Client: The target is a DUF365 domain-containing protein, with this sequence: MSGEVAGVIFPVPKHLVDRLLVEKRNVFVKYVGRNGLSRLSIKHRVLFYASEASKEIVGEGTIAEIGLLTPREVLQKYGKQVFLNEIELGEYIHLQPNRDSSKKLLVLVLTKIKRYTKPKFFEKPISMSGLYLSKENYRKLLNQN

The starting design is a 63-residue minibinder: MTEEQLEELRELLREEARINTGPNREHDFLDLVFYYLAGKGASSEEIKKYSQYFPDQRPDFYQ

Folding the sequences together gives this model.
Amino acid sequence: MSGEVAGVIFPVPKHLVDRLLVEKRNVFVKYVGRNGLSRLSIKHRVLFYASEASKEIVGEGTIAEIGLLTPREVLQKYGKQVFLNEIELGEYIHLQPNRDSSKKLLVLVLTKIKRYTKPKFFEKPISMSGLYLSKENYRKLLNQN
Amino acid sequence: MTEEQLEELRELLREEARINTGPNREHDFLDLVFYYLAGKGASSEEIKKYSQYFPDQRPDFYQ
């Protein structure tokens, strides 16, 4: 059994992660599968893996709110706080299999967002499904450098 | 999109295909393509164009 969950690592391209880290767009959304990421809760960490060239973890945020909301509910509740603008969210929805406006997104409202002074290396490859991070592995990651 | 950006995206998709065997793989490929293109400021037309290579047609995209 893996240890107690401390959070999740997600691959996010640098320009999108900059929206979260710099531009005060603190609401992350993603379609997940059935029961996807059901072990996440408030106070868990989301670590951003820059998926482009470096394959490094560049920062984190802390989950302040978590939910499953339709795209319409997301726009109504969070508006411009979402890291995707309305046009981009529309494109995202239409790209997915079984494109249905009633299908719910995982919504993570992040706080205590910070960029690490030095990026962290993570030895395992990380898919777009995300990777749960145990408390032990989170501490090991933070103790790099 | 430049040829270097397209090759970067192809490499990311190859790695995703190697490591992702879960039931949401199709969604995850679309997420990868979308996040990359949106992050690079791609137009709606470019997003539609490159996203059509996904999953049932992905062999072309991996080359």

Where does it sit?

Consultant: Its second helix lies across a site that includes the target's P13, L16, K30, Y92 and M128. Its first helix meets the target's loop from P125 to S129, and its third reaches E91 and L95. All structures and binding effects here are computed, not measured, and may be mistaken.

Client: Does E8F with L12Y strengthen binding?

Consultant: No, predicted binding gets weaker. Both positions are in the binder's first helix, where E8 grazes the target's E52 and L12 grazes its S51. The variant has no reliable pose, so I cannot trace the loss to either aromatic ring. The starting design remains the incumbent, the best so far.

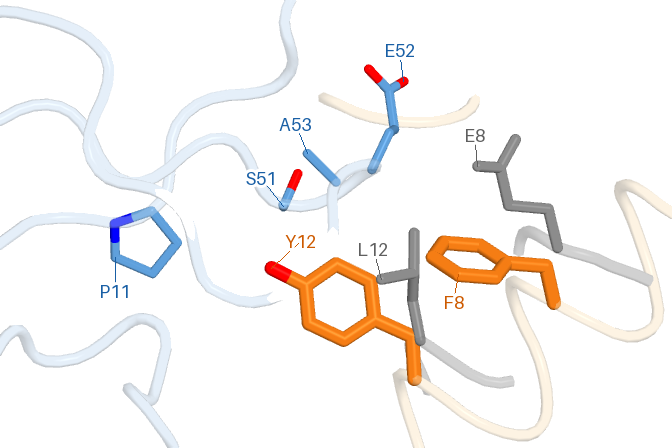
L12Y and E8F near the target's P11, S51, E52 and A53, with old side chains gray, new ones orange and target residues blue. Throughout, dashed lines are the polar contacts of just the one model drawn; the text goes by what most predictions agree on, which may be fewer bonds.

Client: Does P23E with S44A reduce the binder's hold?

Consultant: No, the predicted hold is about the same. The binder's loop residue 23 goes from no steady contact to brushing the target's R34. In the third helix, alanine gives up S44's hydrogen bond to the target's E91, which suggests that bond is dispensable. Neither replacement is kept.

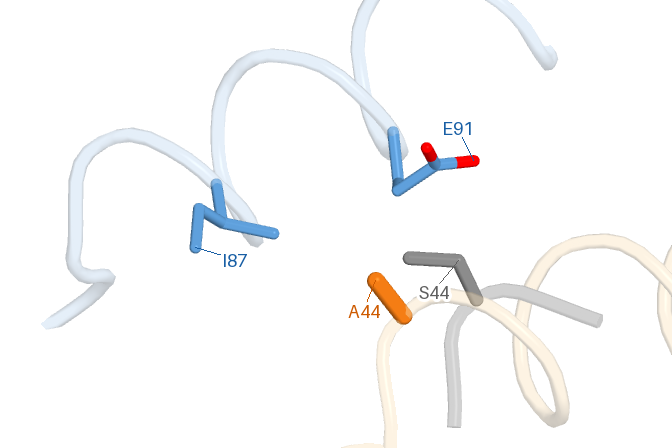
S44A beside the target's I87 and E91.

Client: Does the Y35S and K40R design bind more tightly or more loosely than the incumbent?

Consultant: Far more loosely, by prediction, and with no dependable pose. In the second helix, Y35 packs against the target's P13, L16, F83 and M128 and hydrogen-bonds to the backbone of its V29, while K40 only skims its E52. Serine is too small to fill that hydrophobic space, so I suspect Y35S, though the two changes come together.

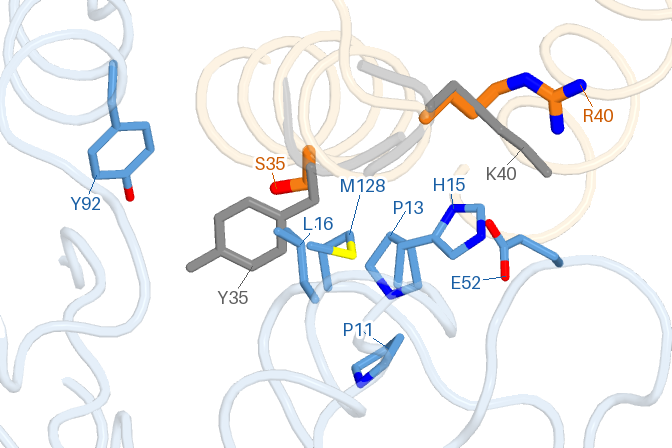
Y35S and K40R laid onto the incumbent's pose, with target residues including P13, L16, E52 and M128.

Client: E16L with G39V: good idea or bad idea?

Consultant: Bad idea; predicted binding drops sharply. In the first helix, E16 rests against the target's S127 and M128 and hydrogen-bonds to the M128 backbone, which a leucine side chain cannot do. In the second, G39's backbone bonds to the target's H15, where valine might crowd. No trustworthy pose emerges, and either replacement could be responsible.

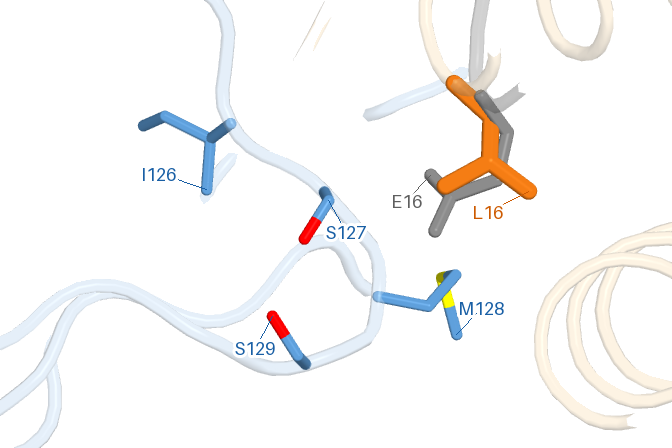
E16L laid onto the incumbent's pose, beside the target's I126 to S129.

Client: Is E16R alone something I'd regret ordering?

Consultant: Probably; predicted binding gets much worse, and the pose becomes uncertain. This isolates position 16. Glutamate can accept a hydrogen bond from a backbone NH, whereas arginine's side chain is a donor. I infer that the target's M128 backbone needs an acceptor here.

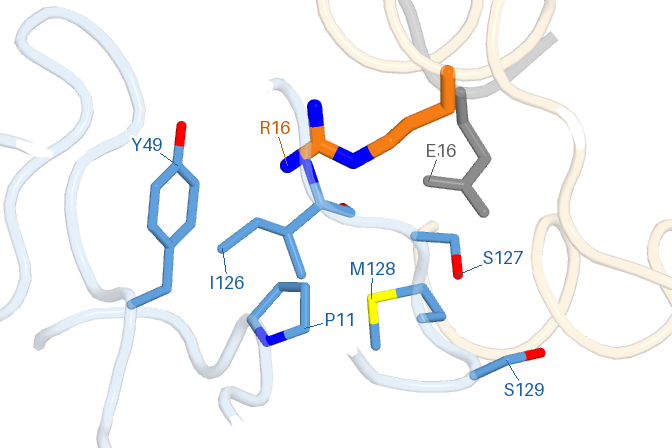
E16R with target residues including S127, M128 and S129.

Client: Does E16K with E26W strengthen binding?

Consultant: No, it is predicted to be far weaker, again without a settled pose. Lysine, like leucine and arginine, cannot accept that hydrogen bond. E26, in the second helix, lies against the target's P97, but the change at 16 could account for the loss, so we learn little about tryptophan.

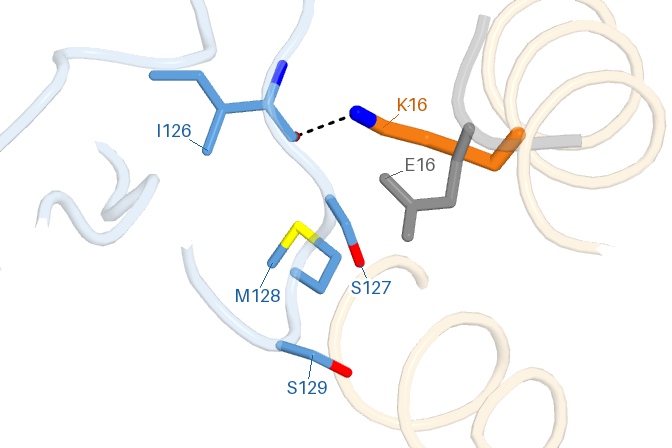
E16K beside the target's I126 to S129.

Client: Does Y35I reduce the hold?

Consultant: Yes, the predicted hold is reduced. Isoleucine still packs against the target's P13 and L16, but loses F83, M128 and the bond to V29's backbone. Being hydrophobic is apparently not enough: the position seems to need tyrosine's reach, and perhaps its hydroxyl.

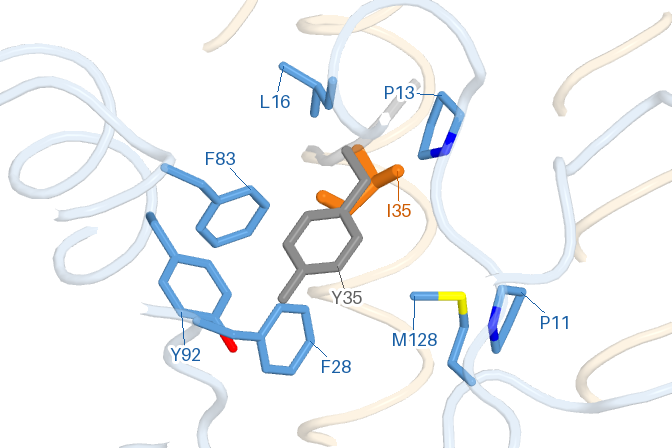
Y35I among target residues including P13, L16, F83 and M128.

Client: With D28E and D31S, is binding tighter or looser?

Consultant: Neither; it is predicted to bind about as well. Both second-helix aspartates form salt bridges with the target's K30. E28 preserves its bridge and adds a hydrogen bond to the target's S129. S31 keeps its hydrogen bond to the target's Y92 but loses K30 and Q96. One acid facing K30 may suffice, or gains may offset losses. The incumbent stays.

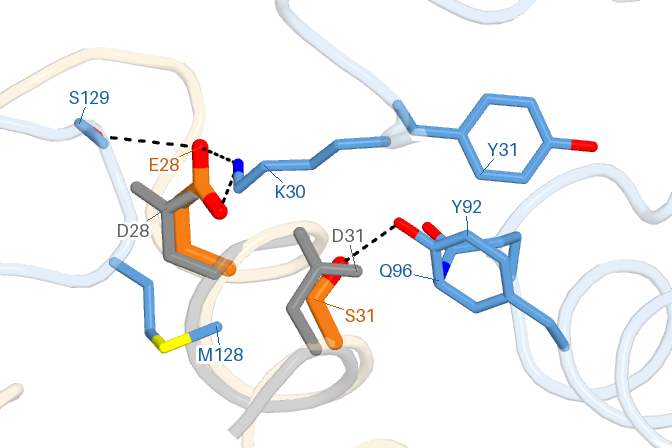
D31S and D28E with target residues including K30, Y92, Q96 and S129.

Client: I19N: good idea or bad idea?

Consultant: Neither, really; predicted binding holds steady. In the first helix, I19 covers the target's P125, I126 and S127, while asparagine touches only P125. Elsewhere, the binder's E15 gains a salt bridge to the target's K55, possibly compensating. The hydrophobic contact looks optional, but the replacement is not kept.

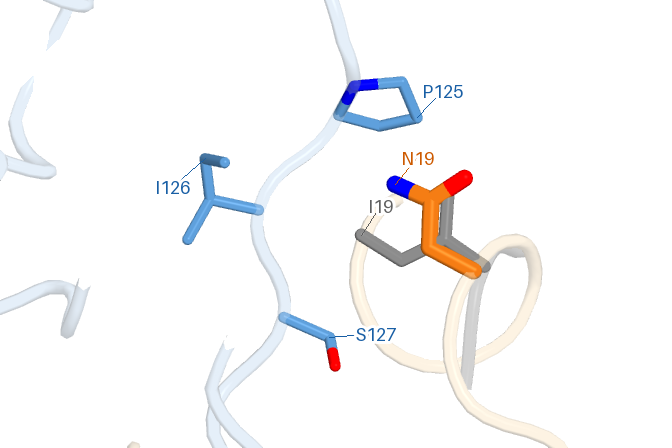
I19N against the target's P125, I126 and S127.

Client: Would I regret ordering T21L with H27D?

Consultant: Not really; predicted binding is essentially unchanged. Loop position 21 has no lasting target contact either way. In the second helix, H27's hydrogen bonds to the target's Q96 and K103 give way to salt bridges with its R99 and K103. The charges match, but packing on the target's P97 and L95 is lost elsewhere, which may cancel the benefit. The incumbent stands.

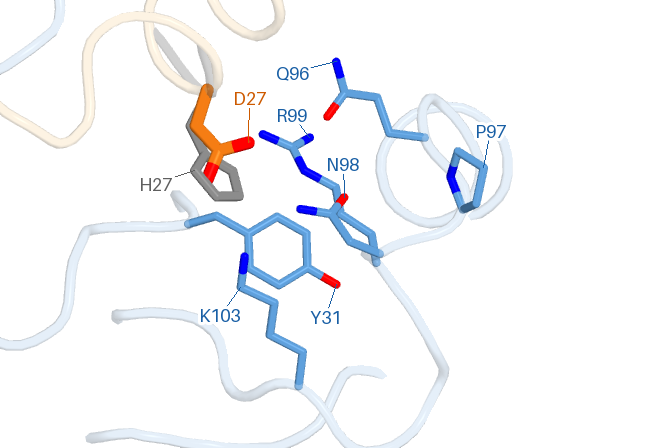
H27D with target residues including Q96, R99 and K103.

Client: Does E15D with L32D strengthen binding?

Consultant: No, predicted binding gets much weaker, with no credible pose. E15, in the first helix, hardly reaches the target's P125. L32, in the second, packs against its M128. Putting a charge against that hydrophobic methionine is the likelier cause, though it is not isolated.

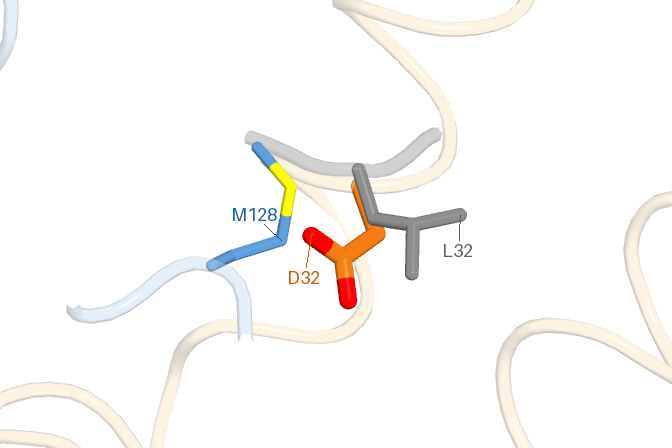
L32D laid onto the incumbent's pose, beside the target's M128.

Client: Does H27F reduce the hold?

Consultant: No, the predicted hold is largely unaffected. Phenylalanine trades histidine's two hydrogen bonds for packing against the target's Q96. With the aspartate design also level, position 27 appears tolerant of very different chemistry. H27 stays.

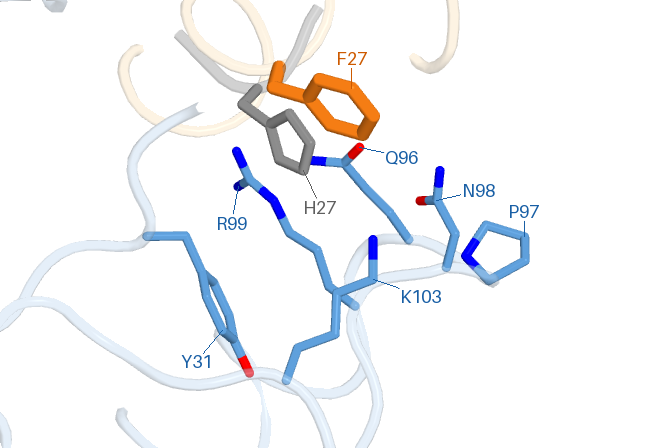
H27F with target residues including Q96, P97 and K103.

Client: Does A38K with S44A bind more tightly or more loosely?

Consultant: More tightly than the incumbent, by prediction. In the second helix, A38 only brushes the target's L16 and E88, whereas lysine forms salt bridges with its E88 and E91. A44 packs against E91 in place of serine's hydrogen bond. S44A appeared earlier in a design that stayed level, so I lean toward the lysine's charge as the reason, without proof. Both replacements enter the new incumbent.

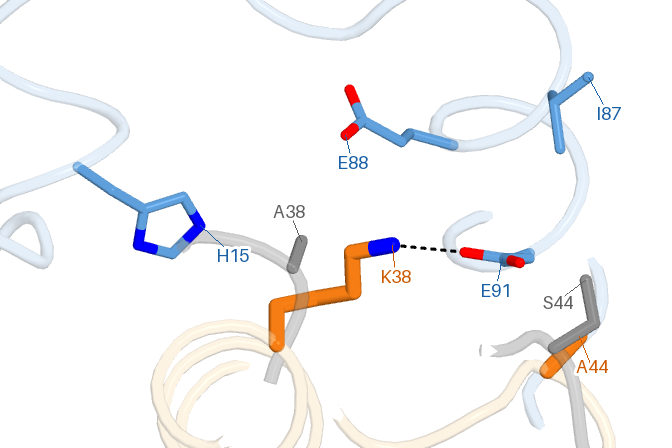
A38K and S44A with the target's H15, I87, E88 and E91.

Client: P23E with Q52S: good idea or bad idea?

Consultant: Good idea; predicted affinity rises a great deal. Position 23 has no steady target contact before or after, and third-helix position 52 goes from none to grazing the target's P97. Those contacts do not explain the gain. Elsewhere, the binder's E26 now hydrogen-bonds to the target's N98, and L30 meets its Q96 and P97, so the binder may sit better against that loop. Neither replacement earns sole credit, and both are carried forward.

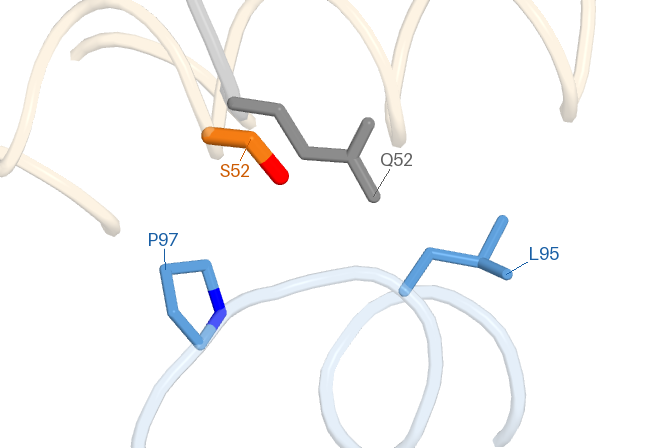
Q52S near the target's L95 and P97.

Client: Is G39R something I'd regret ordering?

Consultant: Probably; predicted binding gets far worse, and no convincing pose remains. In the incumbent, G39 only just touches the target's H15. Since the design containing valine here also fared badly, I infer that there is little room for a bulky side chain.

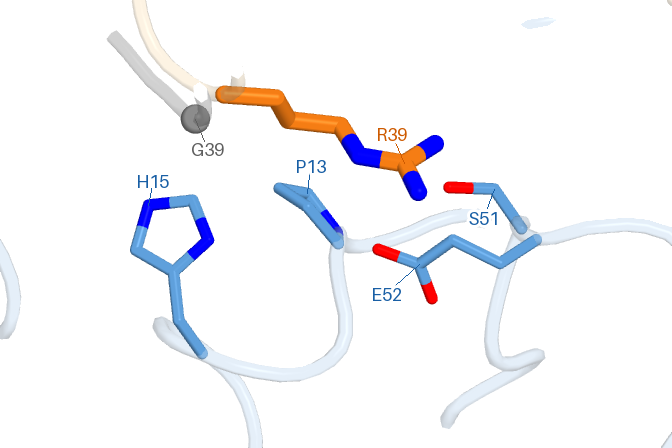
G39R laid onto the incumbent's pose, near the target's P13, H15, S51 and E52.

Client: Does L32Q with F34G strengthen binding?

Consultant: No, it is predicted to weaken greatly, leaving the pose unresolved. Glutamine puts a polar group where leucine meets the target's M128. Glycine removes the ring that packs against its E91, Y92 and Q96, and may also destabilize the binder's second helix. Either could explain the loss.

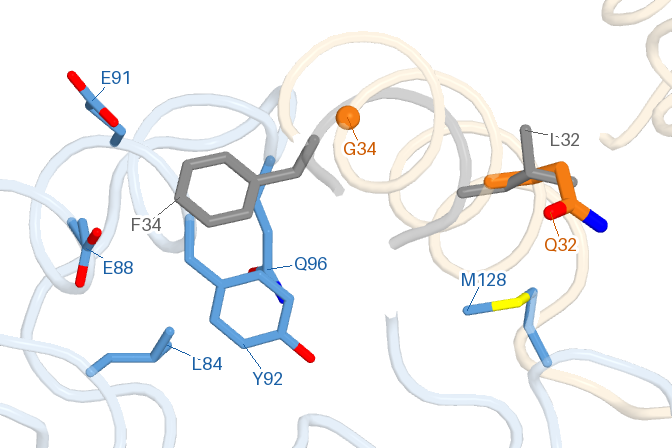
F34G and L32Q with target residues including E91, Y92, Q96 and M128.

Client: Does D28N with V33I reduce the hold?

Consultant: Yes, the predicted hold is greatly reduced. N28 hydrogen-bonds to the target's S127 and S129 but loses the salt bridge to its K30. Position 33, also in the second helix, merely loses a faint contact with the target's Q96. The earlier design with E28 kept the bridge and stayed level, which points to the charge, though isoleucine could also disturb the binder's own packing.

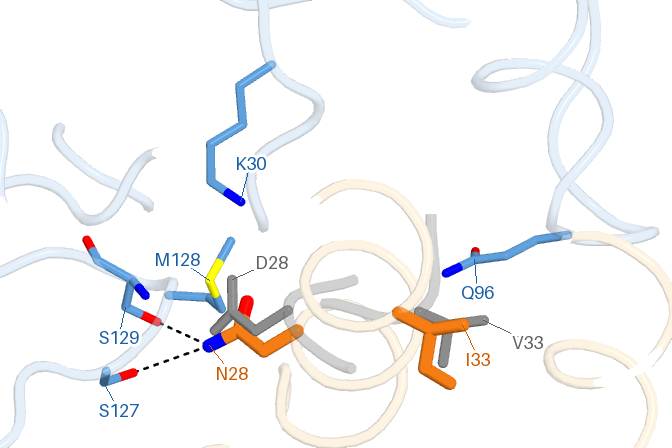
D28N and V33I with the target's K30, Q96, S127, M128 and S129.

Client: With P55Y, is binding tighter or looser?

Consultant: Tighter, according to the prediction. In the third helix, proline scarcely reaches the target's P97. Tyrosine packs against its P97 and N98 and hydrogen-bonds to N98, while the binder's E26 loses its own bond to that residue. Aromatic rings stack well on proline, which plausibly helps, and removing a proline may also steady the helix. This becomes the incumbent.

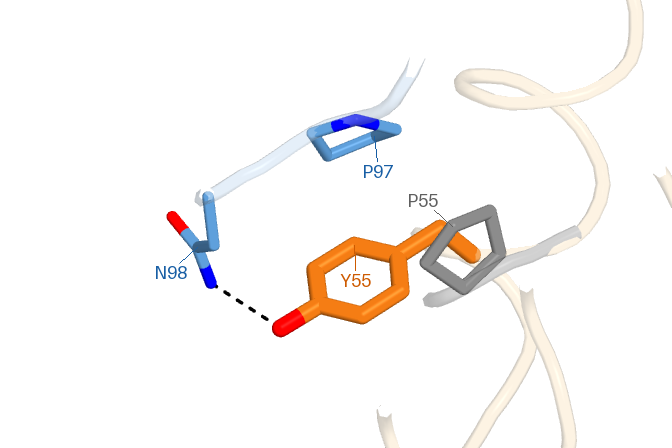
P55Y against the target's P97 and N98.

Client: Which design is best overall?

Consultant: That one, carrying P23E, A38K, S44A, Q52S and P55Y. It is predicted to bind far better than the start, with a confidently modelled interface. Its sequence is: MTEEQLEELRELLREEARINTGENREHDFLDLVFYYLKGKGASAEEIKKYSSYFYDQRPDFYQ

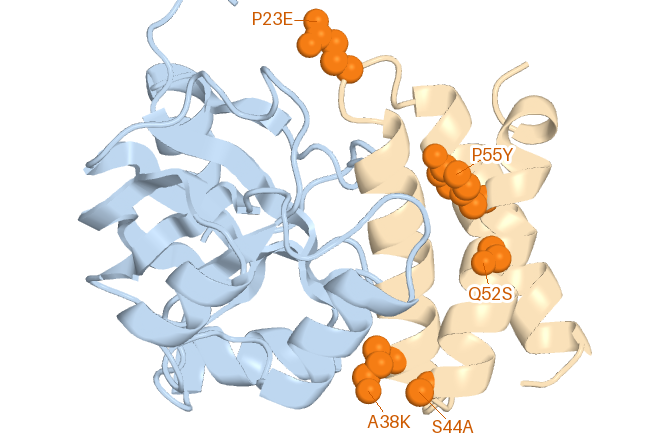
The whole final complex, with the target pale blue, the binder pale orange and side chains that differ from the start as orange spheres.

Client: So what does this target want from a binder?

Consultant: The predictions favor glutamate at binder position 16 for the target's M128 backbone, tyrosine at 35 to span its P13, L16 and M128, and glycine at 39 beside its H15. They also favor tyrosine at 55 against its P97 and N98.

With less certainty, because the replacements came in pairs, they favor an acid at 28 for the target's K30, leucine at 32 on its M128, phenylalanine at 34 against its Y92, and lysine at 38 for its E91, together with alanine at 44. E23 and S52 are favored as a pair, for reasons that remain unclear. Positions 19, 27 and 31 look more forgiving.

The predictions argue against a positive charge at 16, a smaller side chain at 35 and bulk at 39, and probably against polar residues at 32, glycine at 34 and losing the charge at 28.